# Fitting a nanobody to a PaaI family thioesterase

An aspartate sits among the greasy side chains of a helix in our target, a PaaI family thioesterase from unclassified Oscillospiraceae. Neighbouring helices, strands, loops and the C-terminal tail complete the site. The binder is a 120-residue nanobody. Every structure and every change in binding here is predicted, not measured.

Target sequence: MSYLEEFKEKNIDMGFNAAMGIEVLELEDDYSKVRIPIKDWEQNPINAVHGGIIFALGDVVGALATWKMGKMVTTQSCHISFLNAAINATDLIGEGRPLHLGKRTYVVDVEIRDTKGTLISKMTNEYHAMNREIV

Starting nanobody: QVQLQESGGGLVQPGGSLRLSCTASESISSLYSVGWYRQISGKERELVARIIIGNSDTDYSDSVKGRFTITRDNTKNTVYLQMNSLKRGDTAVYYCNAIVYFHELGLQIWGQGTQVTVSS

Structure prediction before any mutation:
């Protein structure tokens, strides 16, 4: 069973990130890919996607990139650069790639793009690996 | 991976009682909910009883209200289902189910099931 199949078998429509409309597209040993549709209320007054939504997408795709480790994680720290405004975007795509998967600390590189491939944000996410297993 | 182990099933006469136990391999205090589902032969799994770990709210199917009680013991990582006034229609495989959030995404796990048979 692939990691994506395993995730989908257990996943149920509950939680903040499910409410955001998260769709997990790929889940591999060293890579995760997630899409969200953008809702009207998630845009700021200039029709750019709110930075909090961009952060939330990057946070979850980064956590998913650590799925193979089998541990629950909590976000320790994140650095995010907002490189281009996501004006009138219909969807955003997040991609996570682990940089370091240690015993207690996971570091994941995250890129967020619109459907045209424009790099919207870049993140470096640090997760604490809890002494508690994923289901 | 977190595992659930059920016990306490068996054969009982109508009107009798059984207590099911579900023990988790890790602390239940970190789970969103723990509950019991049952599968009557030829039917889909259905909720029997559930407890929300954070606030102890309980939810029961109409068919078991007043007869079944769900409780928990965090120190033993165990949830119990006390089943009283059992009827033949309660015959089923009973499955423990837990829900947890992985980074605010809901995930569920199932036990292997324990058979409850109500027969004279």
């Amino acid at each position: 069973m692939s990691y994506l199949e395993e995730f989908k078998e257990k996943n149920i429509d509950m939680g903040f990130n499910a409410a955001m409309g998260i769709e997990v597209l790929e889940l591999e040993d060293d890579y995760s890919k997630v899409r969200i549709p953008i809702k009207d209320w998630e845009q700021n007054p200039i029709n750019a996607v709110h930075g909090g939504i961009i952060f939330a997408l990057g946070d979850v795709v980064g956590a998913l990139a650590t799925w193979k480790m089998g541990k629950m994680v909590t976000t320790q720290s994140c650095h995010i650069s907002f490189l281009n405004a996501a004006i009138n975007a219909t969807d955003l795509i997040g991609e996570g790639r682990p940089l370091h998967l240690g015993k207690r600390t996971y570091v994941v590189d995250v890129e967020i793009r619109d459907t045209k491939g424009t790099l919207i944000s870049k993140m470096t996410n640090e997760y604490h690996a809890m002494n508690r297993e994923i289901v | 991976q977190v595992q659930l182990q059920e016990s306490g099933g068996g054969l009982v006469q109508p009107g009798g009682s059984l207590r099911l136990s579900c023990t988790a391999s890790e602390s239940i205090s970190s789970l969103y909910s723990v509950g019991w589902y049952r599968q009557i032969s030829g039917k889909e799994r259905e909720l029997v009883a559930r407890i929300i770990i954070g606030n102890s709210d309980t939810d029961y199917s109409d068919s078991v209200k007043g007869r079944f009680t769900i409780t928990r013991d965090n120190t033993k990582n165990t949830v119990y289902l006390q089943m009283n006034s059992l009827k033949r229609g309660d015959t089923a495989v009973y499955y423990c189910n837990a829900i947890v959030y992985f980074h605010e995404l809901g995930l569920q796990i199932w036990g292997q099931g324990t058979q409850v048979t109500v027969s004279s």

Numbering is sequential along each chain, with no antibody scheme. All edits are to the binder, and each mutant is built on and compared with the reference, the best design so far.

## CDR3 and the target's N-terminal region

Are Tyr101 to Phe and Gly106 to Glu good or bad for binding? Very bad, by prediction. In the reference, Tyr101 of the CDR3 loop rests on target Met14 and Gly15, while the Gly106 backbone hydrogen-bonds to target Asn11, Ile12 and Met14. The mutant cannot be placed reliably on the target. A long, charged glutamate may not fit where the backbones run so close, though the lost tyrosine hydroxyl could also matter.

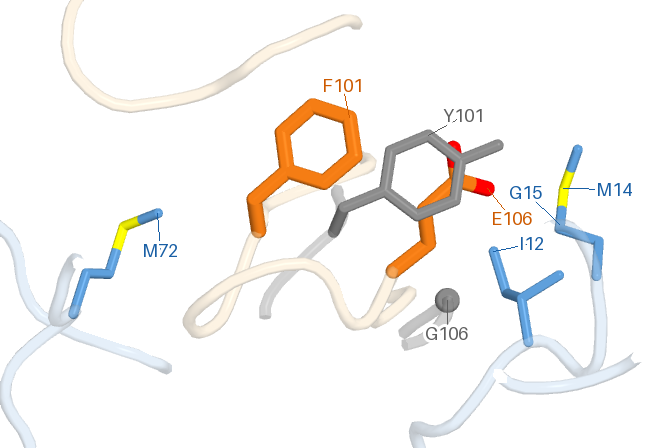
Gly106 to Glu and Tyr101 to Phe near target Ile12, Met14 and Gly15, with old side chains gray, new ones orange and target residues blue. Dashes in these pictures mark polar contacts in a single prediction; the discussion ignores those that don't recur across predictions.

Do His103 to Ala and Leu105 to Trp strengthen, weaken or preserve binding? They weaken it, by this estimate. His103 hydrogen-bonds to target Asp59 and Thr75 and lies against Ala63 and Tyr127, whereas alanine keeps only a backbone bond to target Asn17. Trp105 retains leucine's pocket, formed by target Phe7, Asn17, Ile22, Val60 and Leu64, and also reaches Val24. That extra reach may not repay the lost polar bonds.

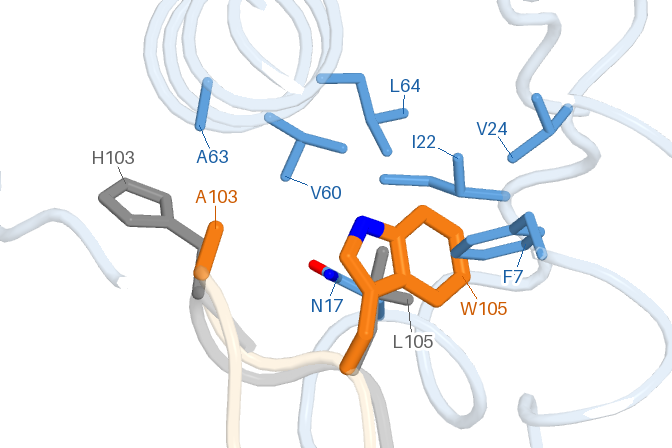
Leu105 to Trp and His103 to Ala, with target Phe7, Ile22, Val24 and Ala63.

Should Tyr101 to Asp with Leu107 to Asn count as a gain of binding? No, a large loss is predicted. Leu107 nestles among target Phe7, Lys10, Asn11, Trp67 and Val135, and Tyr101 covers target Met14. The mutant yields no trustworthy complex, but short polar groups plausibly make poor partners for these largely nonpolar surfaces.

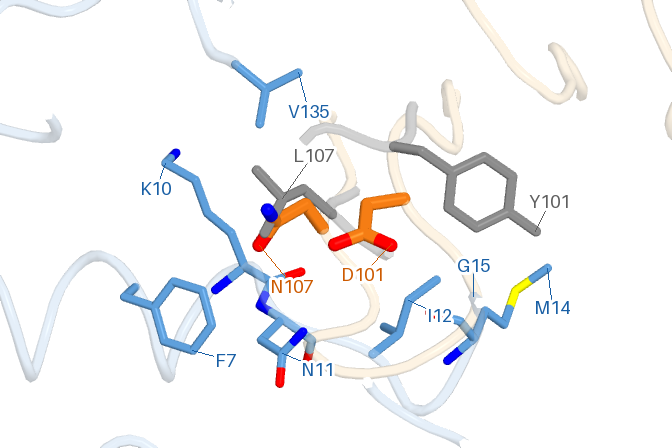
Leu107 to Asn and Tyr101 to Asp, laid onto the reference's pose beside target Phe7, Lys10, Met14 and Val135.

What is the expected effect of Val100 to Gly and Leu105 to Phe? They are expected to enhance binding, and this mutant becomes the reference. Phe105 meets the same target residues as leucine, and its larger ring may fill the pocket more fully. Gly100 gives up most of valine's contact with target Val135 but may let the loop bend more easily. Neither edit can be credited alone.

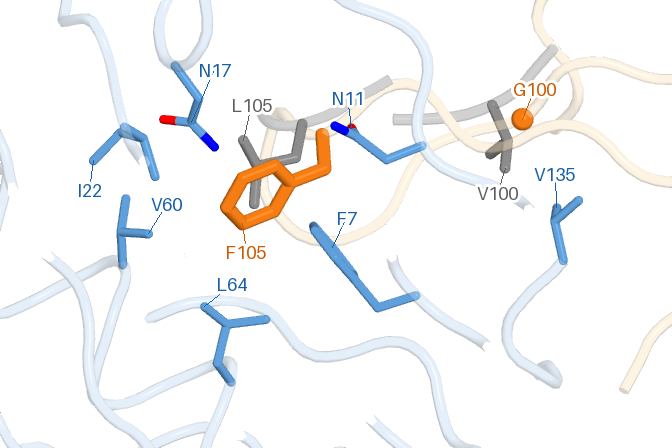
Leu105 to Phe and Val100 to Gly, with target Phe7, Ile22, Val60, Leu64 and Val135.

What happens when the binder carries Glu104 to Leu and Leu107 to Val? Predicted binding deteriorates sharply. Position 104 only grazes the target with either side chain. Val107 keeps target Lys10 and Val135 but loses Phe7, Asn11 and Trp67, suggesting that valine is too short to span this patch.

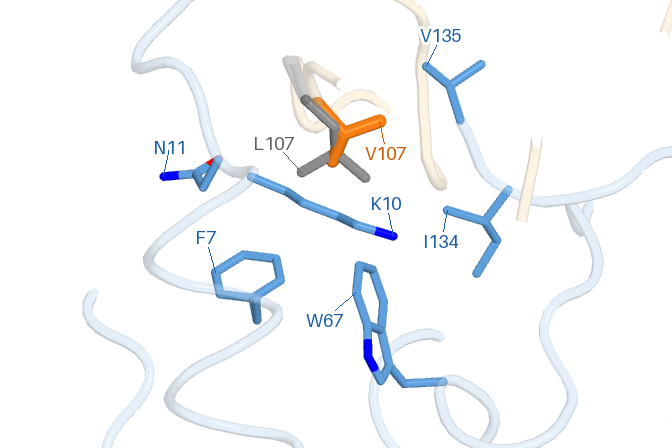
Leu107 to Val, with target Phe7, Lys10, Asn11 and Trp67.

## The base of CDR3 and neighbouring CDR1

Are Ile99 to Thr and Tyr101 to His good or bad for binding? Bad, as modelled. Thr99 still touches target Ile12, though it offers less nonpolar surface, and position 101 remains at the fringe near target Met72. Binder Tyr32 also parts from target Met14, and binder Leu107 from target Phe7, so some of the cost may be indirect.

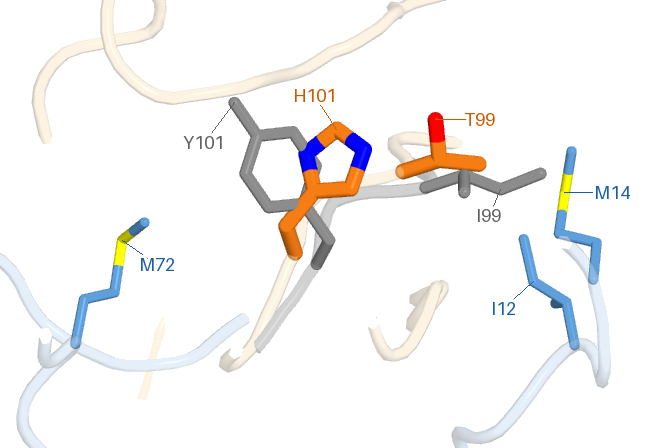
Ile99 to Thr and Tyr101 to His, with target Ile12, Met14 and Met72.

Would Tyr32 to Val and Gly100 to Gln strengthen, weaken or preserve binding? Weaken it, by this estimate. Shortening Tyr32, in CDR1, removes its contact with target Met14. Gln100 gains packing against target Met72, Ile134 and Val135, plus hydrogen bonds to the tail's backbone. Added contacts do not guarantee a better design: the lost ring or the lost glycine flexibility may outweigh them.

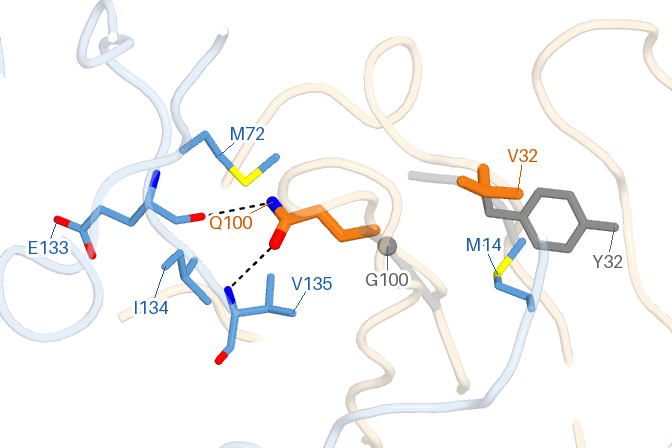
Gly100 to Gln and Tyr32 to Val, with target Met14, Met72, Glu133, Ile134 and Val135.

## The CDR3 tip and its flanks

Is Glu26 to Gly with His103 to Asp a gain-of-binding mutant? No, it is predicted to lose heavily. Gly26 drops glutamate's hydrogen bond to the backbone of target Glu133. Asp103 forfeits histidine's bonds to target Asn17, Asp59 and Thr75 and sets a negative charge beside Asp59. Repulsion probably compounds the missing bonds.

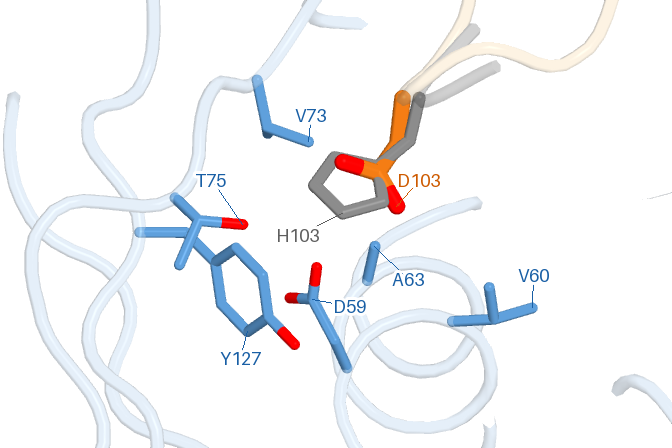
His103 to Asp, with target Asp59, Ala63, Thr75 and Tyr127.

What effect should we expect from Glu104 to Asp and Gly106 to Ala? Enhanced binding is expected, and both edits join the reference. Ala106 keeps the backbone bond to target Ile12 and adds packing against Ile12 and Met14, so a methyl group seems to suit this spot. Asp104 makes a backbone hydrogen bond to target Asn17 as binder His103 loses its own. It also lies near the like charge of target Asp59, so its net contribution is unclear.

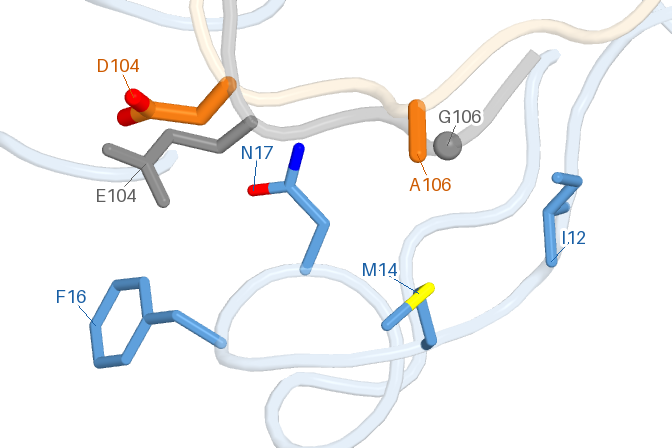
Gly106 to Ala and Glu104 to Asp, with target Ile12, Met14, Phe16 and Asn17.

What happens to binding with Ser30 to Ala and Leu107 to Val? It deteriorates in the prediction. Ala30, in CDR1, leans on target Arg132 as serine does. Val107 holds target Lys10 but again falls short of Asn11 and Trp67, which supports the idea that leucine's reach matters.

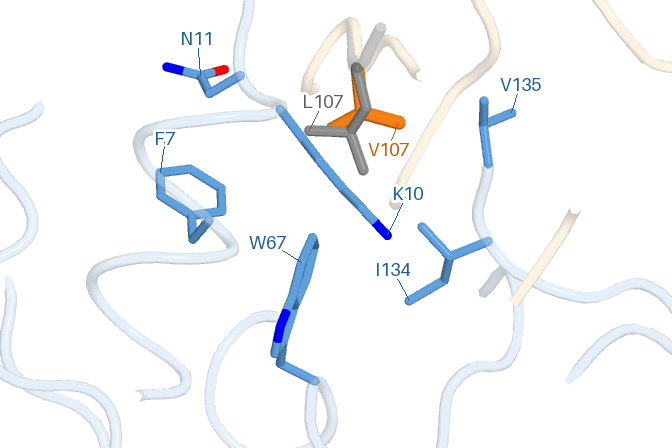
Leu107 to Val, with target Lys10, Asn11, Trp67 and Ile134.

Are Gly100 to Asn and Phe105 to Ile good or bad for binding? Bad, the prediction says. Asn100 gains contact with target Val135, and Ile105 touches the same pocket residues as phenylalanine. These contacts do not explain the loss, though a smaller, branched side chain may fill the pocket less well.

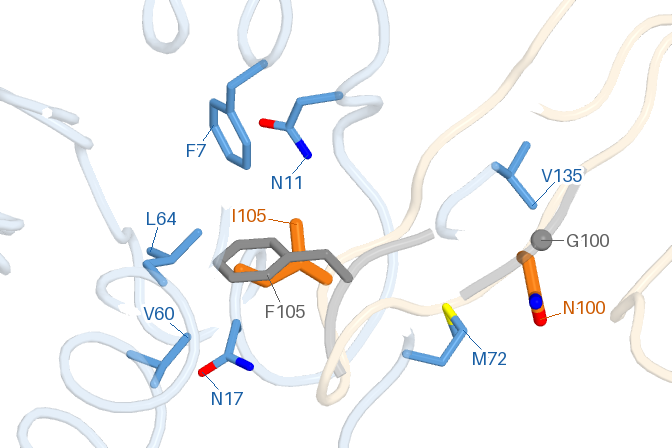
Phe105 to Ile and Gly100 to Asn, with target Phe7, Val60, Leu64 and Val135.

Do Ala98 to Val and Gly100 to Leu strengthen, weaken or preserve binding? They weaken it, as computed. Neither larger side chain finds a firm partner, and binder Val2, in the framework, loses its backbone bond to target Ile134 and its contact with Val135. Bulk at the base of CDR3 may displace the target's tail.

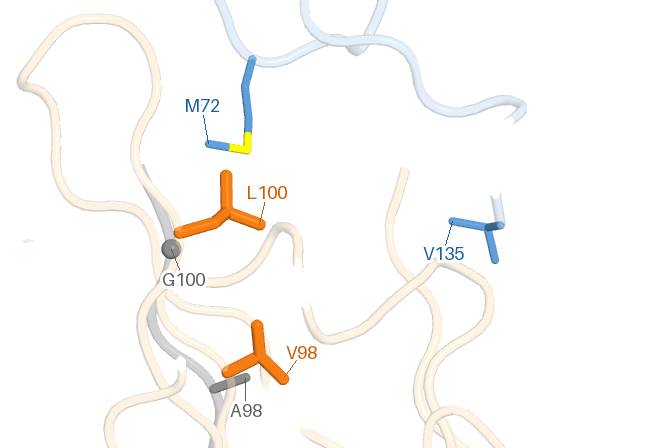
Gly100 to Leu and Ala98 to Val, with target Met72 and Val135.

Should Tyr101 to Ile with Phe102 to Tyr count as a gain of binding? No, a loss is predicted. Position 101 only brushes target Met72 either way. Phe102 sits among target Ala63, Leu64, Trp67, Val73 and Ile134. Tyrosine adds hydrogen bonds to target Thr66 and the Ala63 backbone but gives up packing against Ala63 and Leu64. Burying a hydroxyl may cost more than those bonds return.

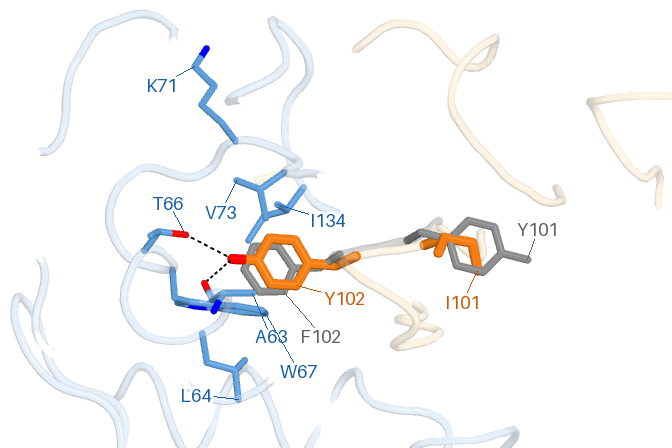
Phe102 to Tyr and Tyr101 to Ile, with target Ala63, Leu64, Thr66 and Trp67.

## Around target Met72 and the tail

What is the expected effect of Ser30 to Asn and Tyr101 to Pro? They are expected to enhance binding, and the reference now carries both. Asn30 keeps serine's contact with target Arg132, adds a hydrogen bond to it and reaches Met72. Pro101 settles against target Met72, which tyrosine merely skims, and its ring may also steady the loop. Either edit or both could be responsible.

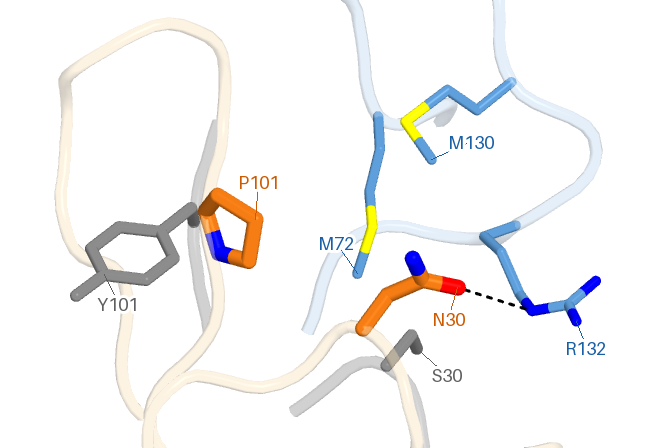
Ser30 to Asn and Tyr101 to Pro, with target Met72, Met130 and Arg132.

What happens when the binder carries Gly100 to His and Leu107 to Met? Modelled binding deteriorates greatly. His100 meets target Met72, and Met107 trades target Ile134 for Phe7. Meanwhile binder Gln1 and Val2 lose their backbone bonds to target Glu133 and Ile134, so the damage may lie in a loosened hold on the tail.

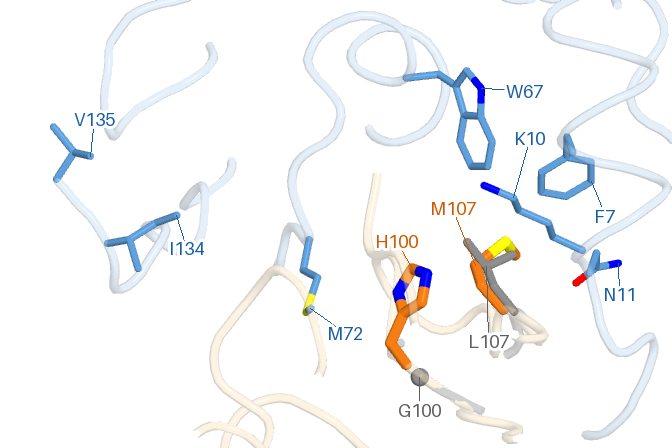
Leu107 to Met and Gly100 to His, with target Phe7, Trp67, Met72 and Ile134.

Are Ser27 to Trp and Ile99 to Tyr good or bad for binding? Very bad, as computed. Trp27, in CDR1, lies against target Arg132, which serine hardly reaches, and Tyr99 keeps isoleucine's contact with target Ile12. The contacts leave so large a drop unexplained.

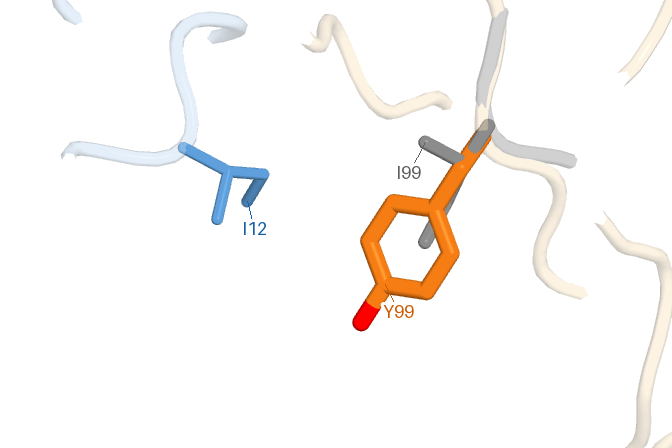
Ile99 to Tyr beside target Ile12.

Would Leu31 to His and Gly100 to Ala strengthen, weaken or preserve binding? Weaken it, by this estimate. Ala100 gains contact with target Val135, while His31 loses leucine's faint touch on target Met72 and Val135. Binder Val2, Glu26 and Asn30 also lose packing against target Glu133, Arg132 and Met72, respectively, which suggests that this edge of the interface shifts.

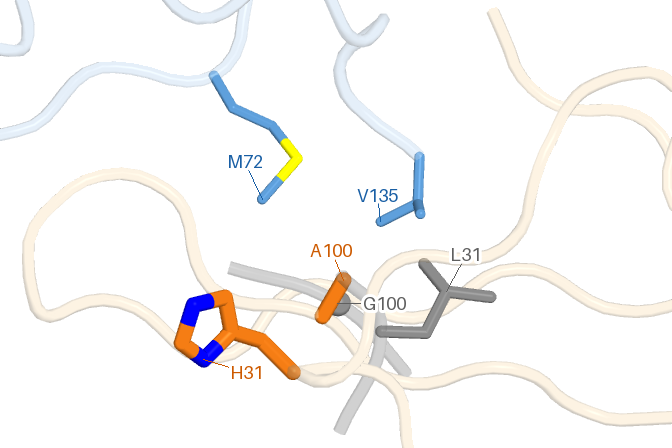
Leu31 to His and Gly100 to Ala, with target Met72 and Val135.

## The whole interface

The best design carries Ser30 to Asn, Val100 to Gly, Tyr101 to Pro, Glu104 to Asp, Leu105 to Phe and Gly106 to Ala. It is predicted to bind far better than the starting nanobody, and its interface is modelled with confidence.

Final nanobody: QVQLQESGGGLVQPGGSLRLSCTASESISNLYSVGWYRQISGKERELVARIIIGNSDTDYSDSVKGRFTITRDNTKNTVYLQMNSLKRGDTAVYYCNAIGPFHDFALQIWGQGTQVTVSS

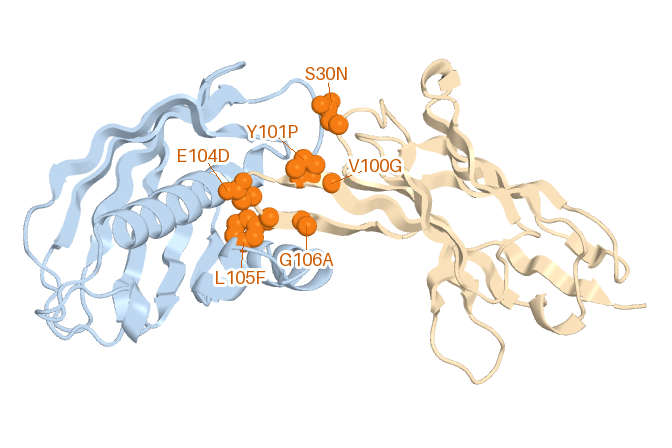
The final complex, with the target pale blue, the binder pale orange and side chains that differ from the start as orange spheres.

Because the edits come in pairs, preferences at single positions are inferences. The predictions favor an interface carried by CDR3, with phenylalanines at binder positions 102 and 105 against the hydrophobic helix surfaces. Between them, His103 supplies hydrogen bonds to target Asp59 and Thr75. Leu107 reaches target Asn11 and Trp67, while a small Ala106 and nonpolar Ile99 sit beside target Ile12.

Near the target's tail, they favor binder Gly100 followed by Pro101, an Asn30 that bonds to target Arg132, and an undisturbed backbone pairing between binder Val2 and target Ile134.

They disfavor mutants with an acid at binder position 103 or 106, alanine at 103, a hydroxyl on the ring at 102, a shorter residue at 107, or a side chain restored at 100, even one that adds contacts.